Designing a minibinder against a DUF2007 protein from Desulforamulus

The target was a DUF2007 domain-containing protein from Desulforamulus, and the sequence used may represent just one domain of it.

Target sequence: MFCPKCKCEYREGFTVCADCKIQLVDELQEEIPQNKEYIQYVYIMSSLNPGEITFIKSILESENITYYIKGENNLYTPLTEPARVMVSKEQAELVKVLLREL

The starting design was a 92-residue minibinder: SRAALIKQLEKIIEEFMKALKKFHPVLREYRRIILRRAKREKAEEEEEEEEPPPPPPEEEEEEAKIKKRYKKRKKKIKRLIREINELIAALQ

Here is the predicted structure of the unmutated complex.
Amino acid sequence: MFCPKCKCEYREGFTVCADCKIQLVDELQEEIPQNKEYIQYVYIMSSLNPGEITFIKSILESENITYYIKGENNLYTPLTEPARVMVSKEQAELVKVLLREL
Amino acid sequence: SRAALIKQLEKIIEEFMKALKKFHPVLREYRRIILRRAKREKAEEEEEEEEPPPPPPEEEEEEAKIKKRYKKRKKKIKRLIREINELIAALQ
């Protein structure tokens, strides 16, 4: 029996990790992130326009939205790839409503 | 001249940043109206028997003033964005 969080092995008869307080499993899964991001992000929009990206960032920060801009560095060079606005899943509907009114 | 375009771009970026600062409190005031509208649309989509009542006439007048200020500030920001893009293109 193994703890999926701390990877500690327990002998038979144990059902809960004493340290993590989570249920033990028979086999460890290799895809269990130990310290990865816990936030799911949703795509909202793309833009090649640095001014538009700055405007969107200003709004998101003013509203305390958890976000990141994928490929933002491309806006500082003459590239054709757009920057992509990614917002936390929990806040995506609020963001869609706010941006629809723009 | 390229130097003149760069100086013009710096000036309009400053105007843009100022416009963003002025926009934030207006957006904050308008957020209540936006969220109420989204809640009403959700109620209509789910075919709820009763939707929120419309606001009183006095509140509608206040909201119209807030919406007008919001649209005015938004229009200025979008113009500044367009002008910034034109200057950047001219520098390339």

The site lay mainly on two helical stretches of the target. One ran from Gly51 to Glu63 and included Phe55, Ser58 and Ile59. The other presented Leu94, Val97, Leu98, Arg100 and Glu101. The loop residues Asn49 and Leu102 completed the surface, which the binder approached with its first and second helices.

All structures and binding effects described here were computed, and it would take experiments to confirm them. Each trial edited the template, meaning the best design up to that point, and was compared with it.

The first trial combined Phe23Tyr and Glu46Ala in the binder's first helix. Phe23 had rested against the target's Phe55 and Ile59, while Glu46 had no lasting contact with the target. The variant ranked higher and became the template. Tyr23 kept both hydrophobic partners, Ala46 stayed clear of the target, and the binder's His24 gained a contact with Ile59. Tyrosine preserves the aromatic ring, which probably suited this nonpolar patch, but no new hydrogen bond appeared, and the gain could not be assigned to either edit alone.

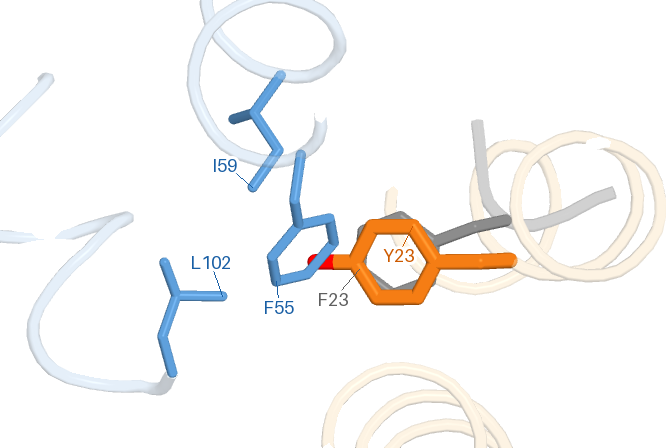
Phe23Tyr beside the target's Phe55, Ile59 and Leu102, with the old side chain in gray, the new one in orange and target residues in blue. Here and below, any dashes link polar atoms that lie close in one sampled model; the text goes by what most predictions agree on, which may be fewer bonds.

The second trial paired Tyr30His with Lys74Trp. The binder's Tyr30 had leaned on the target's Glu101 and hydrogen-bonded to it. Lys74, in the second helix, had bonded to the backbone of the same residue and touched Leu102. Predicted binding was far weaker, and the variant could not be placed reliably on the target. Histidine has less reach than tyrosine, and tryptophan replaces a flexible, positive side chain with a bulky ring, so either might have disturbed the hold around Glu101.

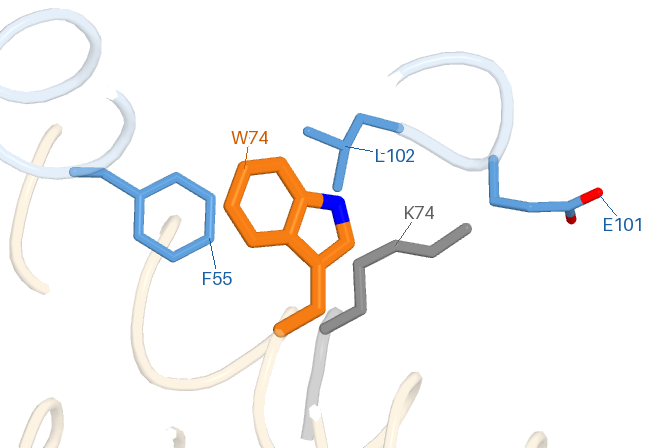
Lys74Trp with the target's Phe55, Glu101 and Leu102.

Next came Phe16Gln and Ala38Val, both in the first helix. Phe16 had lain against the target's Thr54, and Ala38 against Val97. This pair underperformed badly in silico. Gln16 touched Gly51 and hydrogen-bonded to its backbone in place of the Thr54 contact, while Val38 still met Val97. Elsewhere, the binder's Ile13 reached the target's Tyr76, Leu20 reached Thr54 and Ile81 formed a backbone hydrogen bond with Asn49, but His24 lost Ile59. The new contacts evidently did not make up for the loss of the aromatic ring, the extra bulk at position 38, or both.

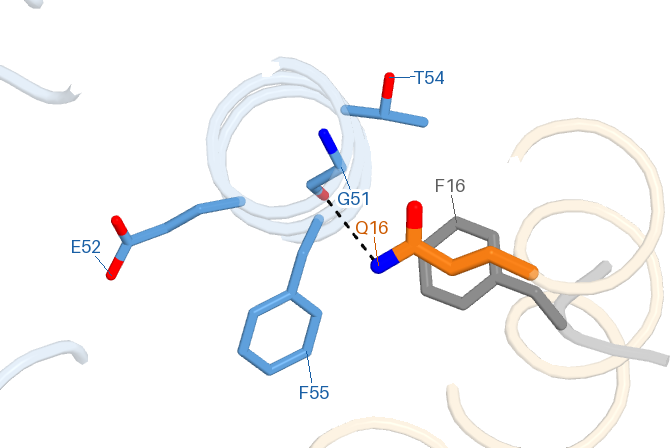
Phe16Gln near the target's Gly51, Glu52, Thr54 and Phe55.

The fourth trial made the single edit Leu20Phe, at a first-helix position that had pressed against the target's Phe55. The result was a large predicted loss, with no dependable model of the complex. Both side chains are hydrophobic, so shape was the likelier problem: the space beside Phe55 may have accommodated an aliphatic group but not a broad, rigid ring.

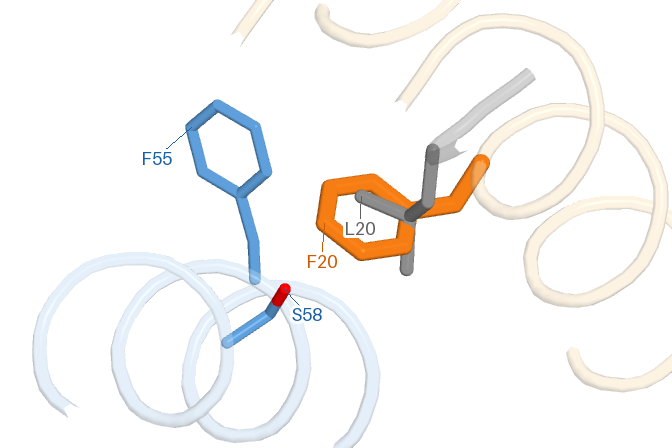
Leu20Phe next to the target's Phe55 and Ser58.

Arg31Glu then reversed a charge on the first helix, where the arginine had lain along the target's Glu63 and formed a salt bridge with it. The variant ranked far lower, and its position on the target was uncertain. A glutamate here would remove the ion pair and bring two negative charges together, a plausible reason for the loss.

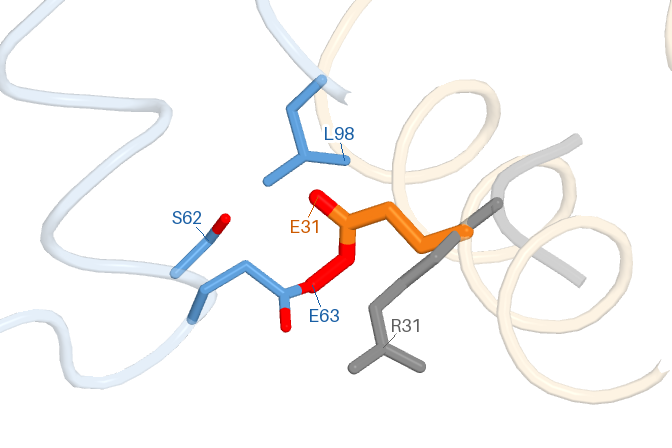
Arg31Glu with the target's Ser62, Glu63 and Leu98.

The sixth trial tested Tyr30Asn alone, replacing the binder residue whose ring and hydroxyl had engaged the target's Glu101. Predicted binding weakened sharply, and no convincing arrangement of the two chains emerged. Asparagine can form hydrogen bonds, but it is much shorter, offers little packing surface and is less favorable in a helix. Together with the earlier histidine variant, this suggested that the position needed tyrosine's size and reach as well as a polar group.

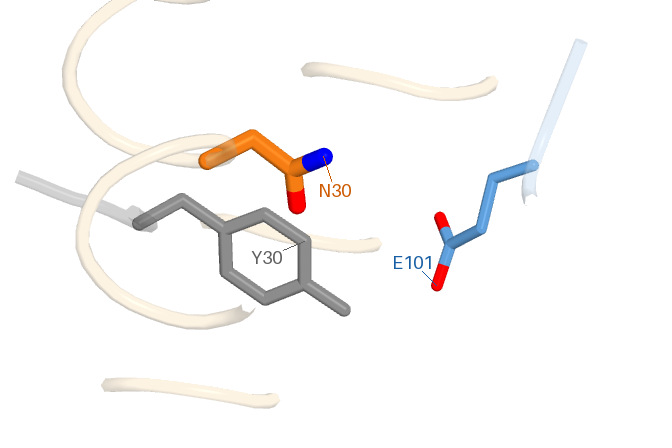
Tyr30Asn and the target's Glu101.

In the seventh trial, Tyr23Glu came with Tyr70Val. The binder's Tyr23 had covered the target's Phe55 and Ile59, and Tyr70, in the second helix, had hydrogen-bonded to the backbone of Glu101. The pair ranked far below the template and gave no trustworthy binding geometry. Glutamate would put a charge against a hydrophobic patch, and valine's side chain cannot form a hydrogen bond. Either could have been costly, and the trial did not separate them.

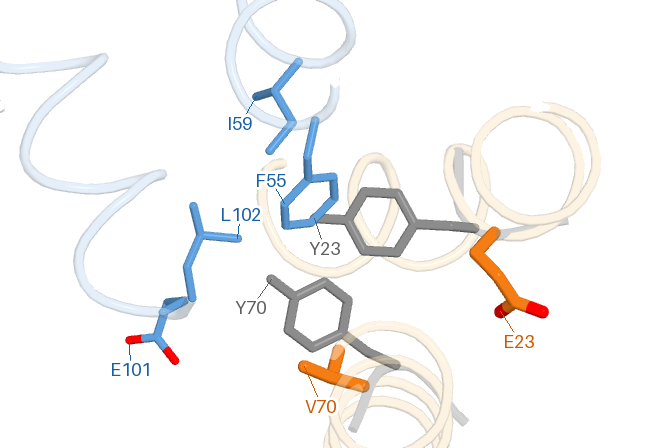
Tyr23Glu and Tyr70Val, with the variant overlaid on the template's pose, near the target's Phe55, Ile59, Glu101 and Leu102.

His24Leu and Ile81Val followed, one on each binder helix. His24 had hydrogen-bonded to the target's Ser58 while touching both it and Ile59, and Ile81 had sat over Gly51, Glu52 and Phe55. Here the predicted loss was large, and the docking was unresolved. Leucine cannot replace histidine's bond to the serine, and the shorter valine may have left a gap over Gly51, which has no side chain to fill it. Their individual effects remained unknown.

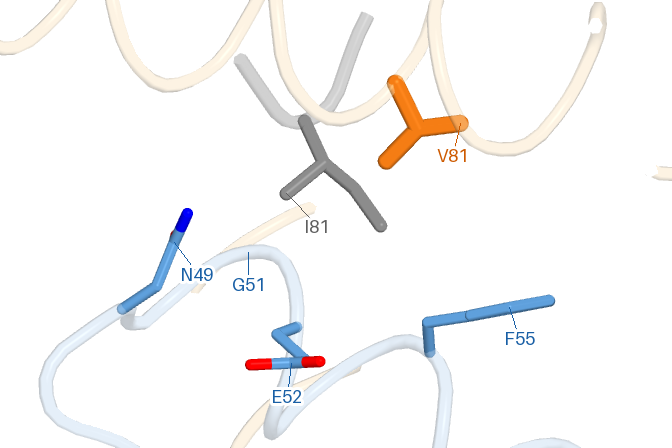
Ile81Val, with the variant superposed on the template's pose, beside the target's Asn49, Gly51, Glu52 and Phe55.

The ninth trial introduced two tyrosines into the first helix, His24Tyr and Leu35Tyr. His24 had been the partner of the target's Ser58 and Ile59, and Leu35 had touched Leu94. In silico, the variant underperformed by a wide margin, with no well-defined complex. Tyrosine's hydroxyl lies farther out than histidine's nitrogens, so it may have missed Ser58, just as leucine would have lacked that bond. Crowding near Leu94 was also possible, and neither replacement of His24 had been tested alone.

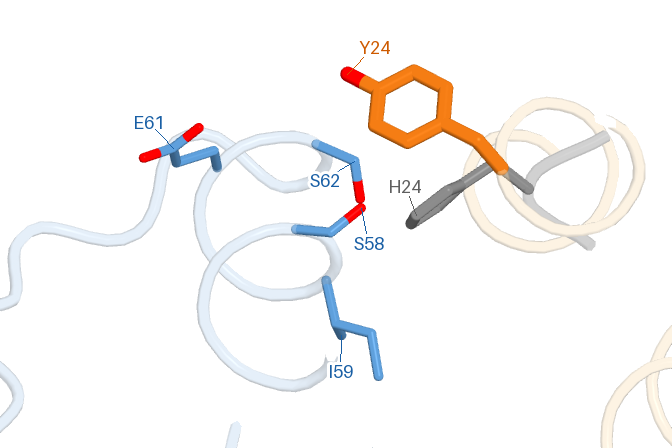
His24Tyr among the target's Ser58, Ile59, Glu61 and Ser62.

The tenth trial was Arg32Pro, at a first-helix position that had made no persistent contact with the target. It outperformed the template in silico and took its place. Pro32 made no steady contact either, so the interface did not explain the gain. Proline usually strains or bends a helix, and a small change in backbone shape might have helped here, but that was only conjecture.

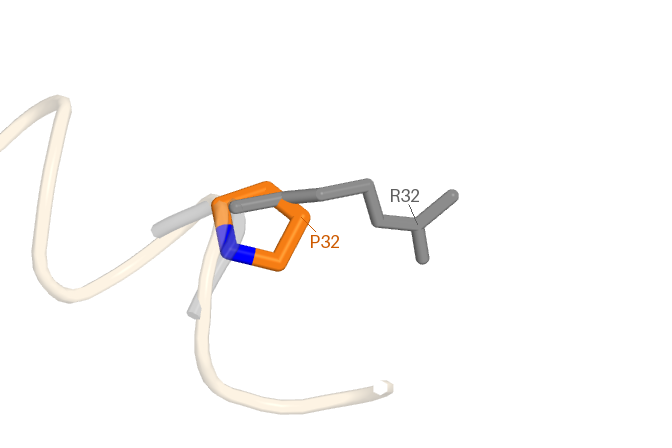
Arg32Pro, with no target residue near enough to be drawn.

Ile34Leu and Ala38Met were tried together next. On the binder's first helix, Ile34 had touched the target's Glu101, and Ala38 had touched Val97. The variant ranked much lower. Leu34 now contacted Val97 instead of Glu101, and Met38 also lay against Val97. The binder's Lys74 gained a salt bridge with Glu101 but lost Leu102, and Asn85 no longer rested on Asn49. Both variants that enlarged Ala38 had fared poorly, hinting at limited room beside Val97, although each had carried another edit.

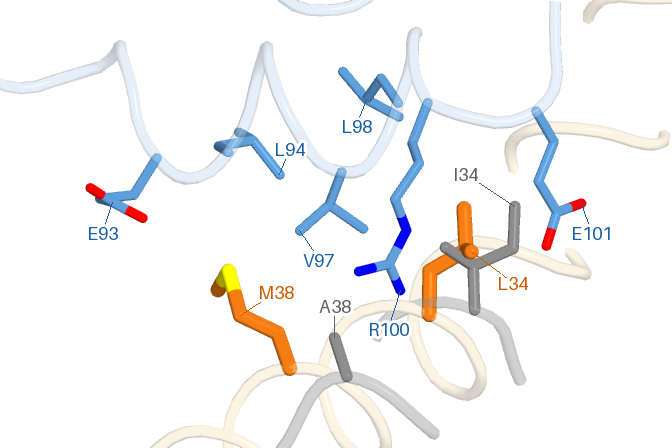
Ile34Leu and Ala38Met facing the target's Glu93, Leu94, Val97, Leu98, Arg100 and Glu101.

The twelfth trial placed Ile77Pro in the second helix, where the isoleucine had contacted the target's Phe55. Predicted binding was much weaker. Pro77 still touched Phe55, the binder's Leu35 picked up Leu94, and Asn85 gained hydrogen bonds to Asn49 and the backbone of Gly51, while Phe16 lost Thr54. Since proline lacks the amide hydrogen that maintains helical bonding, it may have distorted the helix just where it met the target.

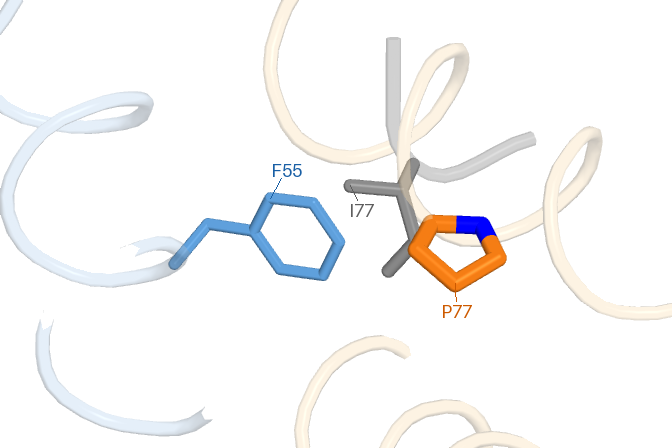
Ile77Pro against the target's Phe55.

The thirteenth trial brought together Leu20Ile, Lys71Met and Lys78Tyr. Leu20 had touched the target's Phe55. In the second helix, Lys71 had no stable target partner, and Lys78 had touched Leu102. The combination produced a predicted gain and became the template. Ile20 kept Phe55 and Met71 made no steady contact, while Tyr78 hydrogen-bonded to Glu52 and nestled against Glu52, Phe55 and Leu102. The binder's Phe16 also gained Gly51 and Ile34 gained Leu98, whereas contacts from Leu27 to Ile59, Ile81 to Phe55 and Asn85 to Asn49 dropped away. Tyr78 offered an appealing explanation, with a ring for the hydrophobic residues and a hydroxyl for the acid, but its contribution was never isolated.

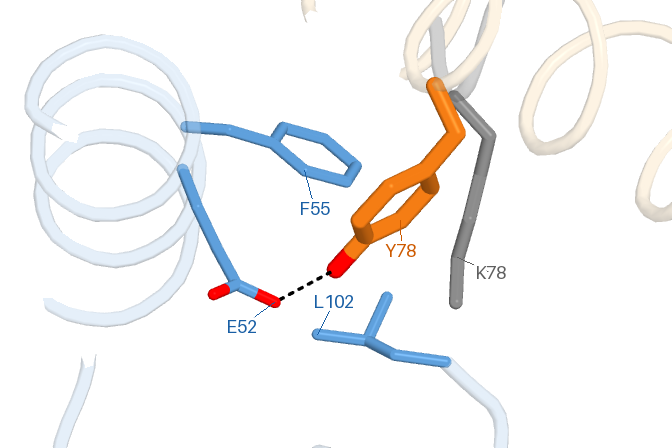
Lys78Tyr with the target's Glu52, Phe55 and Leu102.

Ile77Val then shortened a second-helix side chain that lay against the target's Phe55. Predicted binding was essentially unchanged, and the template kept its isoleucine. Val77 maintained the Phe55 contact. Set beside the proline result, this suggested that the position could spare a methyl group as long as the helical backbone stayed intact.

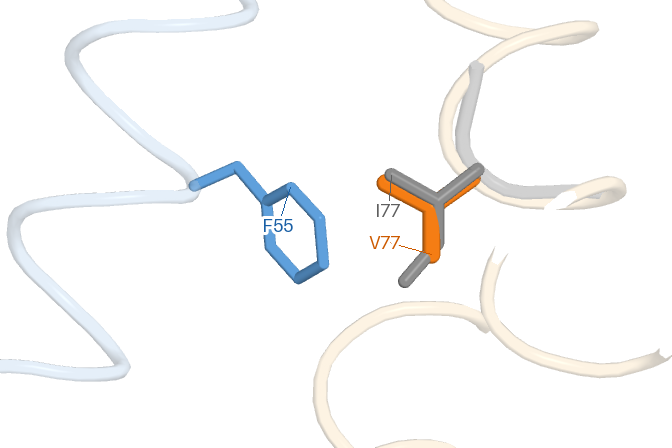
Ile77Val beside the target's Phe55.

The fifteenth trial was Leu27Arg, at a first-helix residue that by then only grazed the target's Ile59. It gave a large predicted loss, and the binder could not be positioned with confidence. So slight a contact did not account for this by itself. The leucine may have occupied a sheltered, nonpolar space in which a long, charged side chain was hard to accommodate.

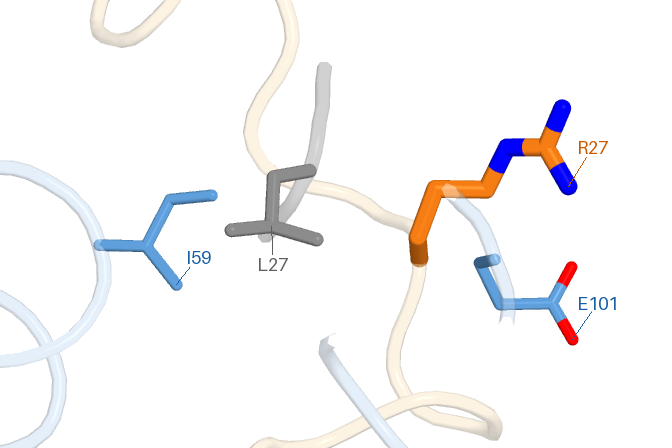
Leu27Arg, with the variant laid over the template's pose, near the target's Ile59 and Glu101.

The sixteenth trial combined Leu27Arg with Arg28Lys. The binder's Leu27 had brushed the target's Ile59, and its neighbor Arg28 had no lasting target contact. This variant also ranked far lower and lacked a reliable bound arrangement. Because Leu27Arg had done the same alone, it was probably sufficient to explain the loss, and the conservative exchange at position 28 offered no rescue.

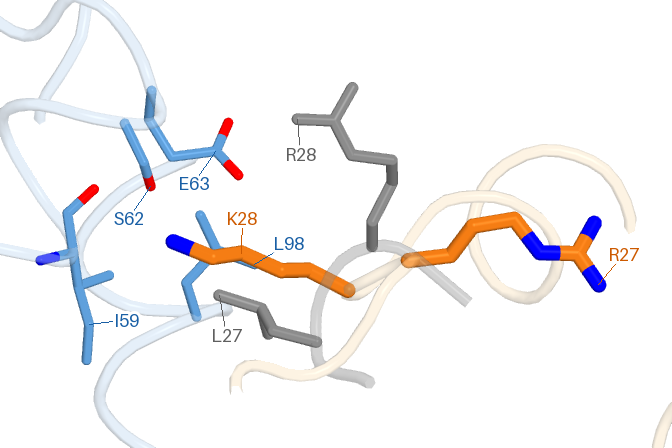
Leu27Arg and Arg28Lys, with the variant overlaid on the template's pose, near the target's Ile59, Ser62, Glu63 and Leu98.

The best design overall was the one from the thirteenth trial, carrying Leu20Ile, Phe23Tyr, Arg32Pro, Glu46Ala, Lys71Met and Lys78Tyr. It ranked far higher than the starting design, and its interface was predicted with confidence.

Final sequence: SRAALIKQLEKIIEEFMKAIKKYHPVLREYRPIILRRAKREKAEEAEEEEEPPPPPPEEEEEEAKIKKRYMKRKKKIYRLIREINELIAALQ

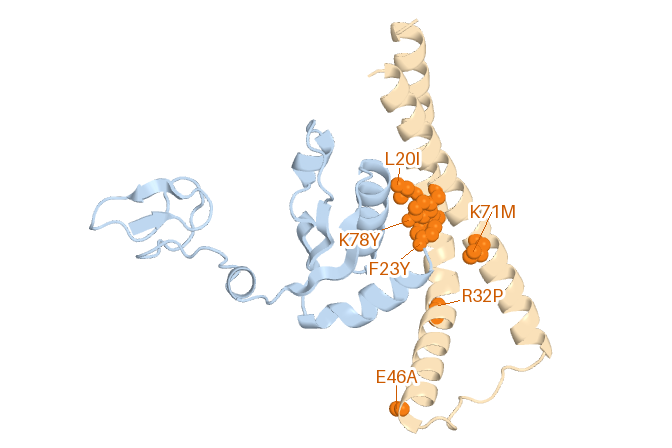
The whole final complex, with the target in pale blue, the binder in pale orange and the side chains that differ from the start as orange spheres.

For this target, the predictions favored a closely fitted hydrophobic cover over Phe55 and Ile59. The binder supplied it with an aliphatic residue at 20, an aromatic ring at 23, isoleucine or valine at 77, and a tyrosine at 78 that also bonded to Glu52, with leucine at 27 nearby. Phe16 and Ile81 covered the area around Gly51, while Ile34 and the small Ala38 met Val97.

Around that core, the predictions favored matched polar partners: the binder's His24 for Ser58, Arg31 for Glu63, Arg37 and Tyr70 for Glu101, and Glu41 for Arg100, with Lys74 against Leu102. They also favored keeping Tyr30, although its Glu101 contact was not a steady feature of the final model. The Arg37 and Glu41 pairings were modelled but never tested by an edit.

Single edits argued against phenylalanine at 20, arginine at 27, asparagine at 30, a negative charge at 31 and proline at 77. Paired edits gave less certain warnings against a polar residue at 16, a charge at 23, replacing His24 and enlarging Ala38. Overall, the predictions favored keeping the nonpolar fit and the charge pairings intact, and extra hydrogen bonds did not rescue variants that disturbed that fit.